User: The target is a helix-turn-helix domain protein from Actinomycetes: MPLGRWTPLTHPEIDKVVLDDVLQALADPTRRRIVRMLLEDGDRACGTFGLKVAPSTLSHHFRSLRKAGLIRQEDVGRQRMNTLRLDELEQRFPGLVNRILDAAAE

The starting design is a 67-residue minibinder: PRSFEEEMAEMIEDIAVFLGLPGEQYPDEADRTFARLAARGGDPDDYHDEVFATFERLAERIRAAEQ

How does it sit?

Advisor: Every structure and outcome here is computed, and none is measured. The binder's first helix presents E7, E10 and D14 to a basic patch formed by target R63, R66, R80 and K67, while F18 rests against target C46, S59 and F62. From its second helix, D31 pairs with target R5. From its third, D45 joins the basic patch, and H48 and F52 cover target P55, S56, S59 and H60.

User: What does A30V do in the binder's second helix?

Advisor: It ranks about the same. Alanine grazes target L3 and valine finds no lasting partner. The starting design remains the template, the best so far, on which each trial builds.

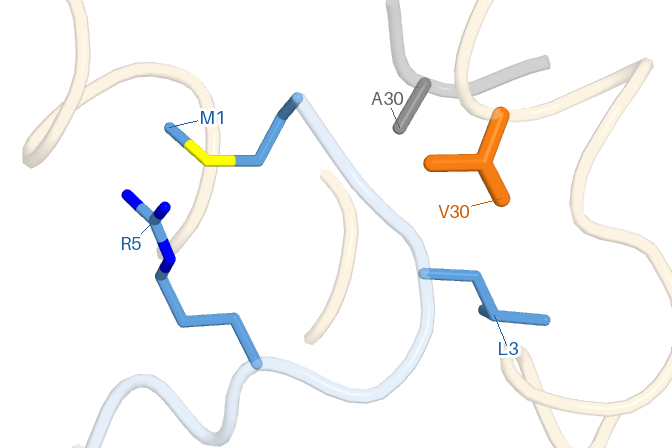
A30V near target M1, L3 and R5, with the old side chain gray, the new one orange and target residues blue. Here and below, any dashes link polar atoms that lie close in one sampled model; some don't hold up in repeat predictions, and the text doesn't count them.

User: And P27Q, in the same helix?

Advisor: The ranking hardly moves, so the template stands. Proline has no stable target contact, and glutamine only brushes target R5 and W6.

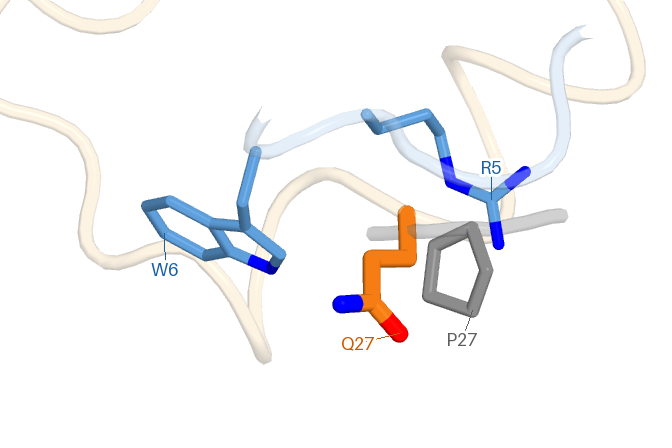
P27Q with target R5 and W6.

User: What about P22F, in the loop before that helix?

Advisor: It ranks worse and is dropped. Proline has no steady hold on the target, and the model cannot place the variant reliably, so contacts offer no explanation. Proline's rigidity may help shape the loop.

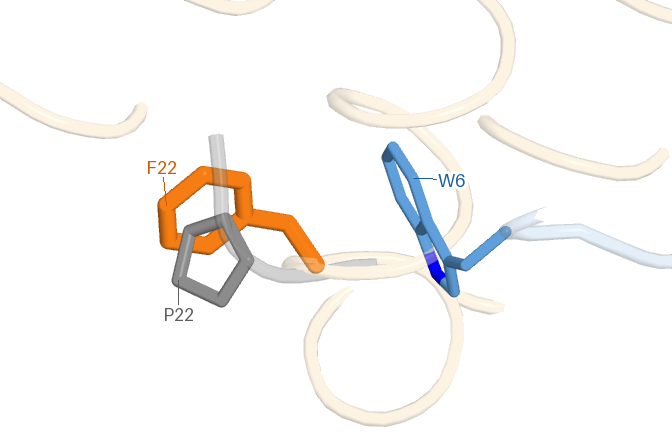
P22F, laid onto the earlier design's pose, with target W6.

User: How does H48T fare in the third helix?

Advisor: By the model, it is less likely to bind. Histidine hydrogen-bonds to target S59 and lies against S59 and H60, whereas the variant's placement is uncertain. Threonine may be too short to reach them, and H48 stays.

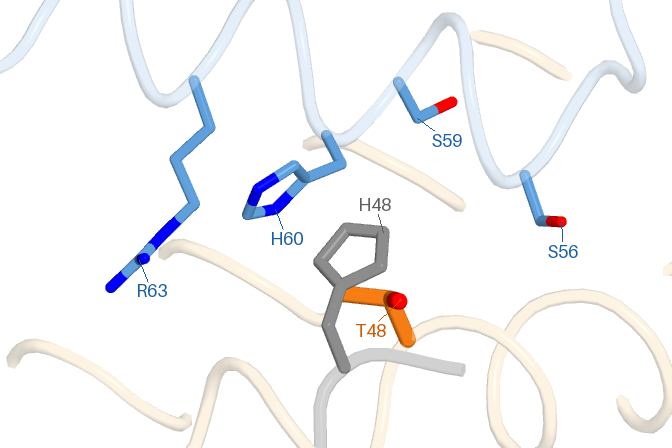
H48T with target S56, S59, H60 and R63.

User: What comes of M11L+G23P?

Advisor: The pair ranks better and becomes the template. In the first helix, leucine leans on target R63 as methionine does, while loop position 23 has no steady contact either way. Binder A9 newly meets target W6. Both replacements are less flexible, which might steady the binder, but neither can be credited alone.

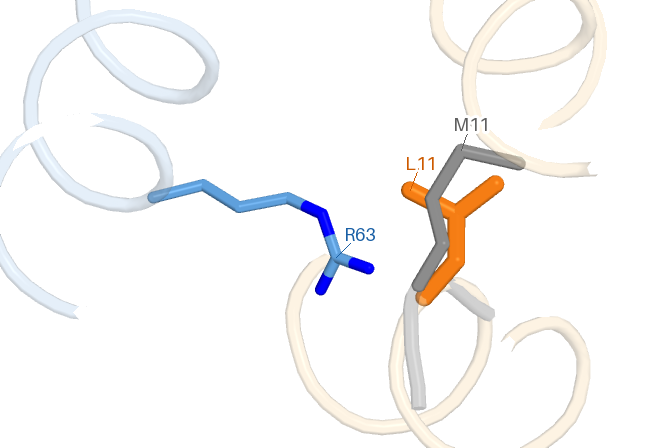
M11L with target R63.

User: And E7D, in the first helix?

Advisor: It ranks level with the template and is not kept. Aspartate preserves glutamate's salt bridges to target R63 and K67, suggesting that either length of acid serves.

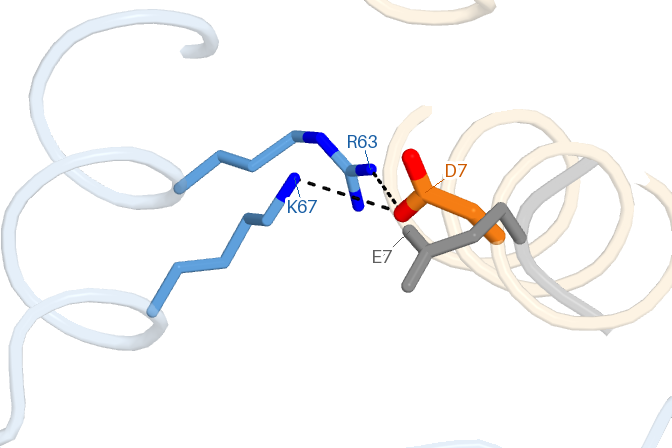
E7D with target R63 and K67.

User: What does E10L do, a turn along?

Advisor: This variant ranks worse, so E10 stays. Glutamate hydrogen-bonds to the side chain and backbone of target T10 and forms salt bridges with R63 and R66. Leucine's side chain can do neither, a plausible cause, though the variant has no dependable pose to inspect.

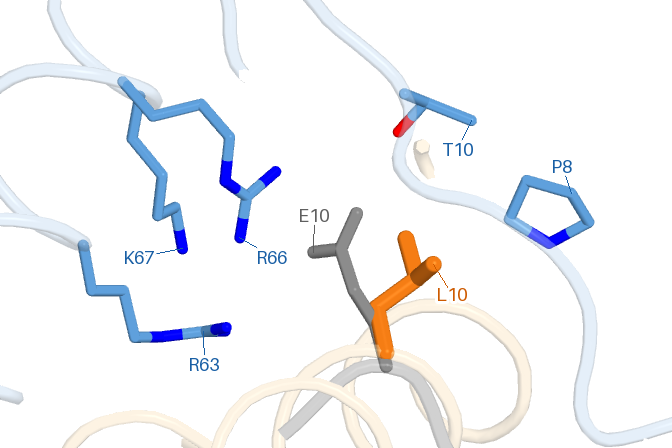
E10L with target P8, T10, R63, R66 and K67.

User: How about E13S, on the same helix?

Advisor: It is far more likely to bind, by the model, and becomes the template. Glutamate lies against target W6 and hydrogen-bonds to the T7 backbone; serine bonds to target R80 instead. Binder H48 and D49 also gain hydrogen bonds to target H60, so the smaller side chain may let the whole binder settle more snugly.

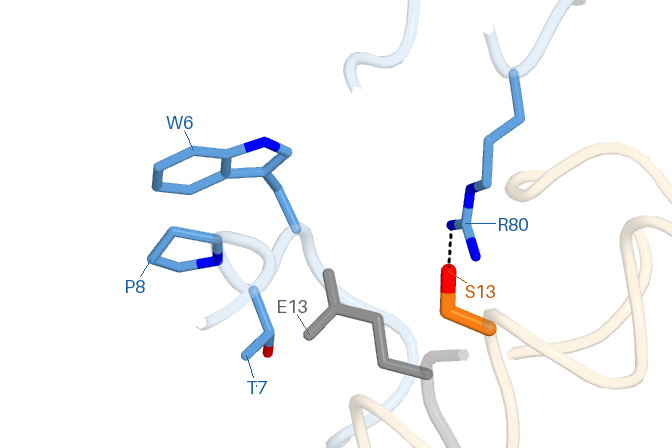
E13S with target W6, T7, P8 and R80.

User: What happens with D45Y, in the third helix?

Advisor: It ranks far worse and is set aside. Aspartate's salt bridge to target R63 gives way to tyrosine resting on target H60, and binder H48 and D49 lose their bonds to that histidine. Lost charge and added bulk probably both matter.

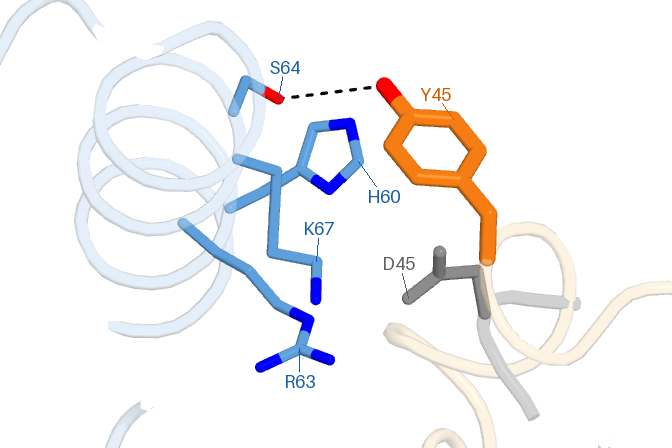
D45Y with target H60, R63, S64 and K67.

User: And V17F, in the first helix?

Advisor: The ranking is essentially unchanged, and V17 stays. Valine touches target C46 and R80, while phenylalanine spreads across W6, D75, R78, Q79 and R80. Losses elsewhere, including the bond from binder H48 to target H60, may offset that broader contact.

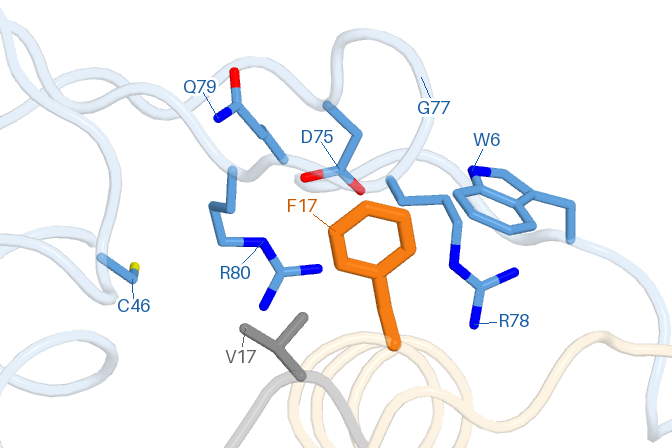
V17F with target W6, C46, D75, R78, Q79 and R80.

User: What about D14W, a turn earlier?

Advisor: The model finds it far less likely to bind. Aspartate forms salt bridges with target R63, R66 and R80. Tryptophan contacts target L9, F62, R63, Q73 and R80 and hydrogen-bonds to S59, but that apparently cannot replace a negative charge among arginines. D14 is retained.

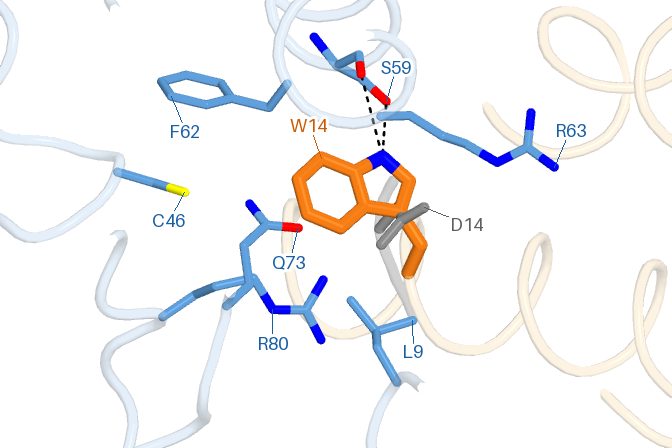
D14W with target L9, S59, F62, R63, Q73 and R80.

User: How does L11Q+A30F do?

Advisor: Together they rank far worse, and neither is kept. Glutamine still lies against target R63, and position 30 trades a faint touch on target L3 for packing against R5. Binder H48 and D49 lose their bonds to target H60. Either the added polarity or the large ring could shift the helices; this trial cannot separate them.

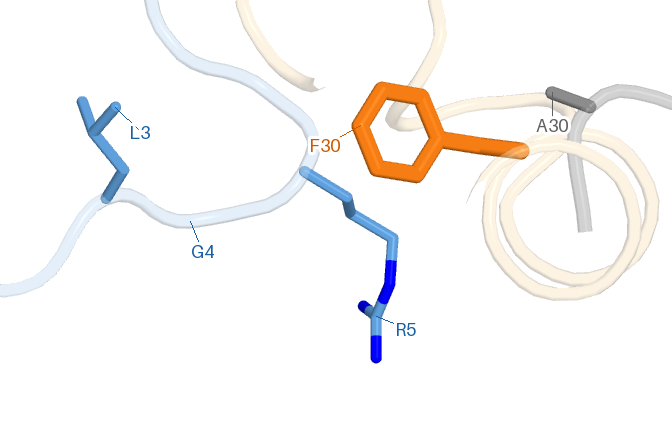
A30F with target L3, G4 and R5.

User: And R2Q+E10L?

Advisor: That combination ranks far worse, leaving the template as it is. Binder R2, in the opening loop, hydrogen-bonds to target T10, which glutamine merely skims. Leucine reduces E10's hydrogen bonds and salt bridges to glancing contacts. Since E10L also ranks worse alone, it probably contributes, while R2Q's share is unknown.

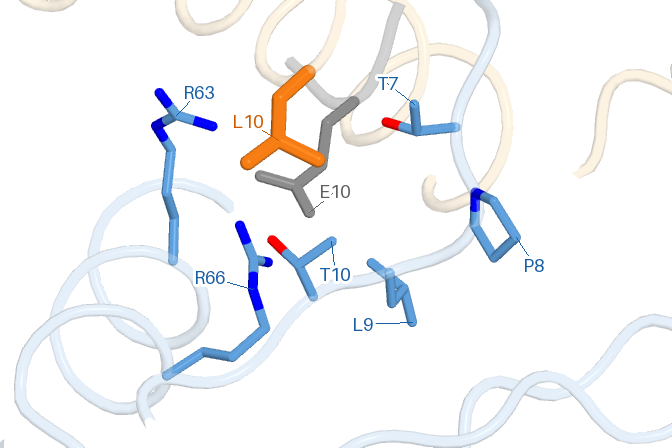
E10L with target P8, L9, T10, R63 and R66.

User: What does E10Y give?

Advisor: Binding is far less likely, by the model, so E10 remains. Tyrosine keeps the packing against target L9 and R66 and hydrogen-bonds to R66 and the T10 backbone, but the salt bridges vanish. Binder E7 also loses target K67. Taken with leucine, this suggests the position needs its charge.

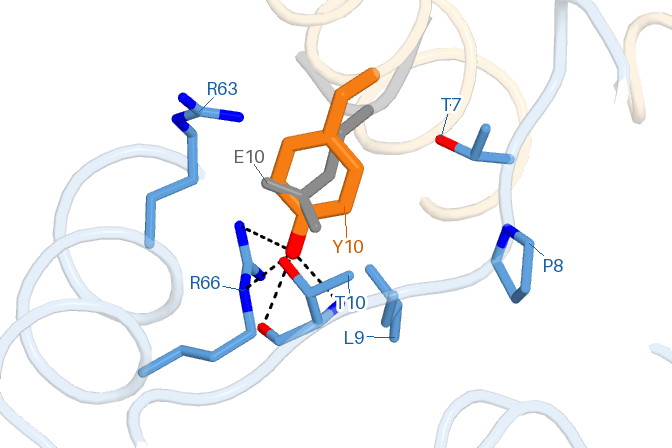
E10Y with target L9, T10, R63 and R66.

User: And D14G?

Advisor: It ranks far worse and is discarded. Glycine offers only a backbone hydrogen bond to target R80 in place of aspartate's salt bridges, and binder E10 loses target R63. Glycine may loosen the helix, but missing charge is the likely cause shared with tryptophan.

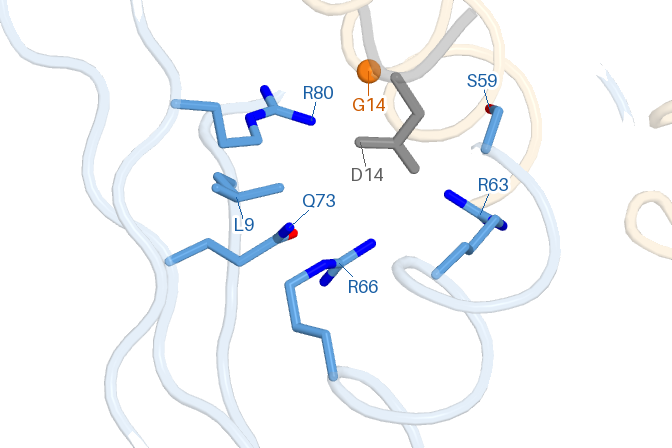
D14G with target L9, S59, R63, R66, Q73 and R80.

User: How does R2M fare?

Advisor: It ranks better and is carried forward as the template. Methionine still rests on target T10, without arginine's hydrogen bond. Binder E24 gains contact with target W6, though other contacts lapse, including binder E7 with target K67. The contacts give no clear explanation; removing a positive charge near a basic target may help.

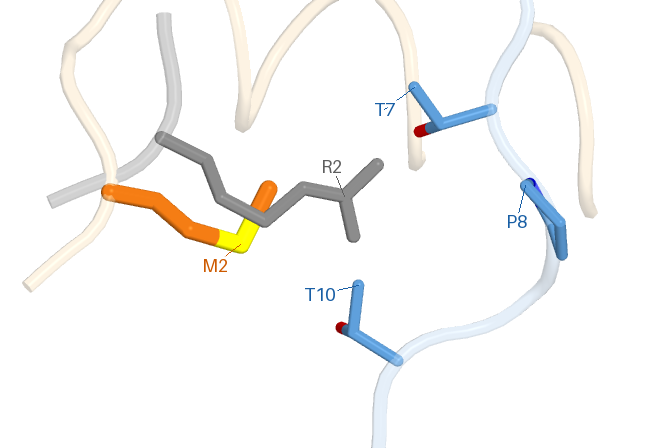
R2M with target T7, P8 and T10.

User: What about P23I+E24F, in the loop after the first helix?

Advisor: The pair is far less likely to bind, by the model, and is not adopted. In the template, both positions touch target W6. Phenylalanine keeps that contact, isoleucine loses it, and binder E10 loses a salt bridge to target K67. The loop may depend on proline's shape, but either edit could be responsible.

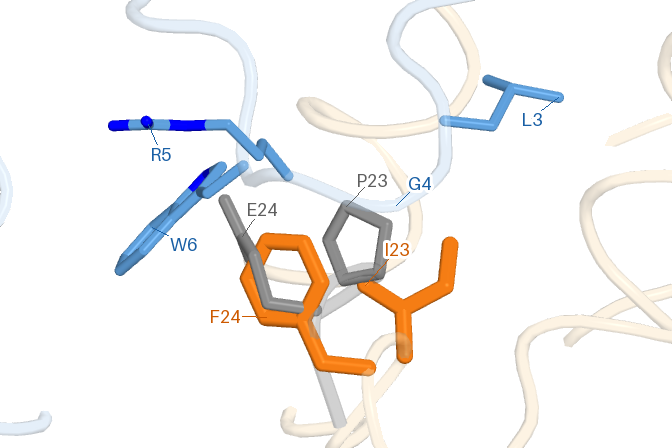
P23I+E24F with target L3, G4, R5 and W6.

User: And A30E?

Advisor: It ranks far worse, so alanine stays. In this template A30 sits against target W6, whereas glutamate only brushes G4, R5 and W6. Binder A9, I12 and E24 lose W6 too. With valine tolerated in the starting design, the inference is that a small nonpolar side chain suits this spot.

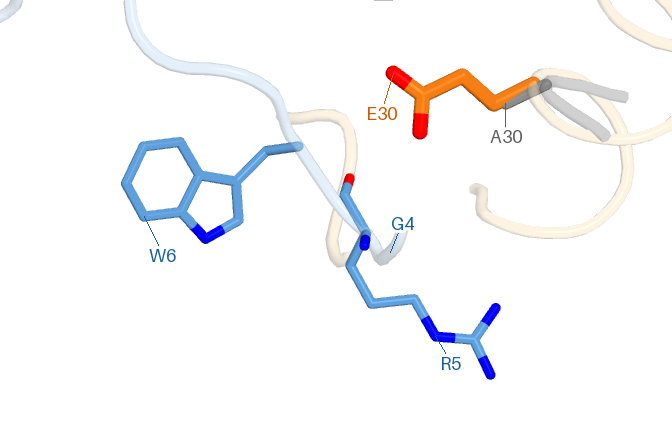
A30E with target G4, R5 and W6.

User: Which design ranks best overall?

Advisor: The one carrying R2M+M11L+E13S+G23P: PMSFEEEMAELISDIAVFLGLPPEQYPDEADRTFARLAARGGDPDDYHDEVFATFERLAERIRAAEQ

It ranks far better than the start, and its interface is predicted with confidence.

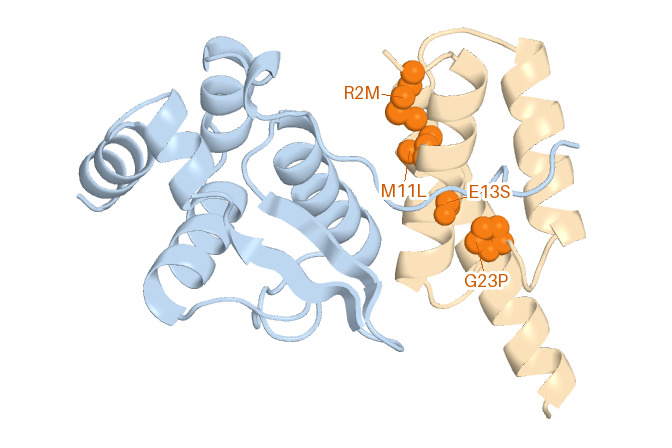
The whole final complex, with the target pale blue, the binder pale orange and side chains that differ from the start as orange spheres.

User: So what does this target want from a binder?

Advisor: The predictions favor acids at binder positions 10, 14 and 45, facing target R63 and its basic neighbors, while position 7 accepts either acid. They favor histidine at 48 against target S59 and H60, and small, polar serine over glutamate at 13. Methionine is preferred to arginine at 2, and L11 and P23 are supported as a pair.

Binder A9, I12, P23, E24, A30 and F34 gather around target W6, where position 30 appears best kept small and nonpolar. Binder F18 and F52 supply aromatic packing near target S59, though no trial tests them. The predictions argue against replacing P22 with phenylalanine, putting an acid at 30, or trading the key acids for uncharged residues, even large rings that touch more of the target.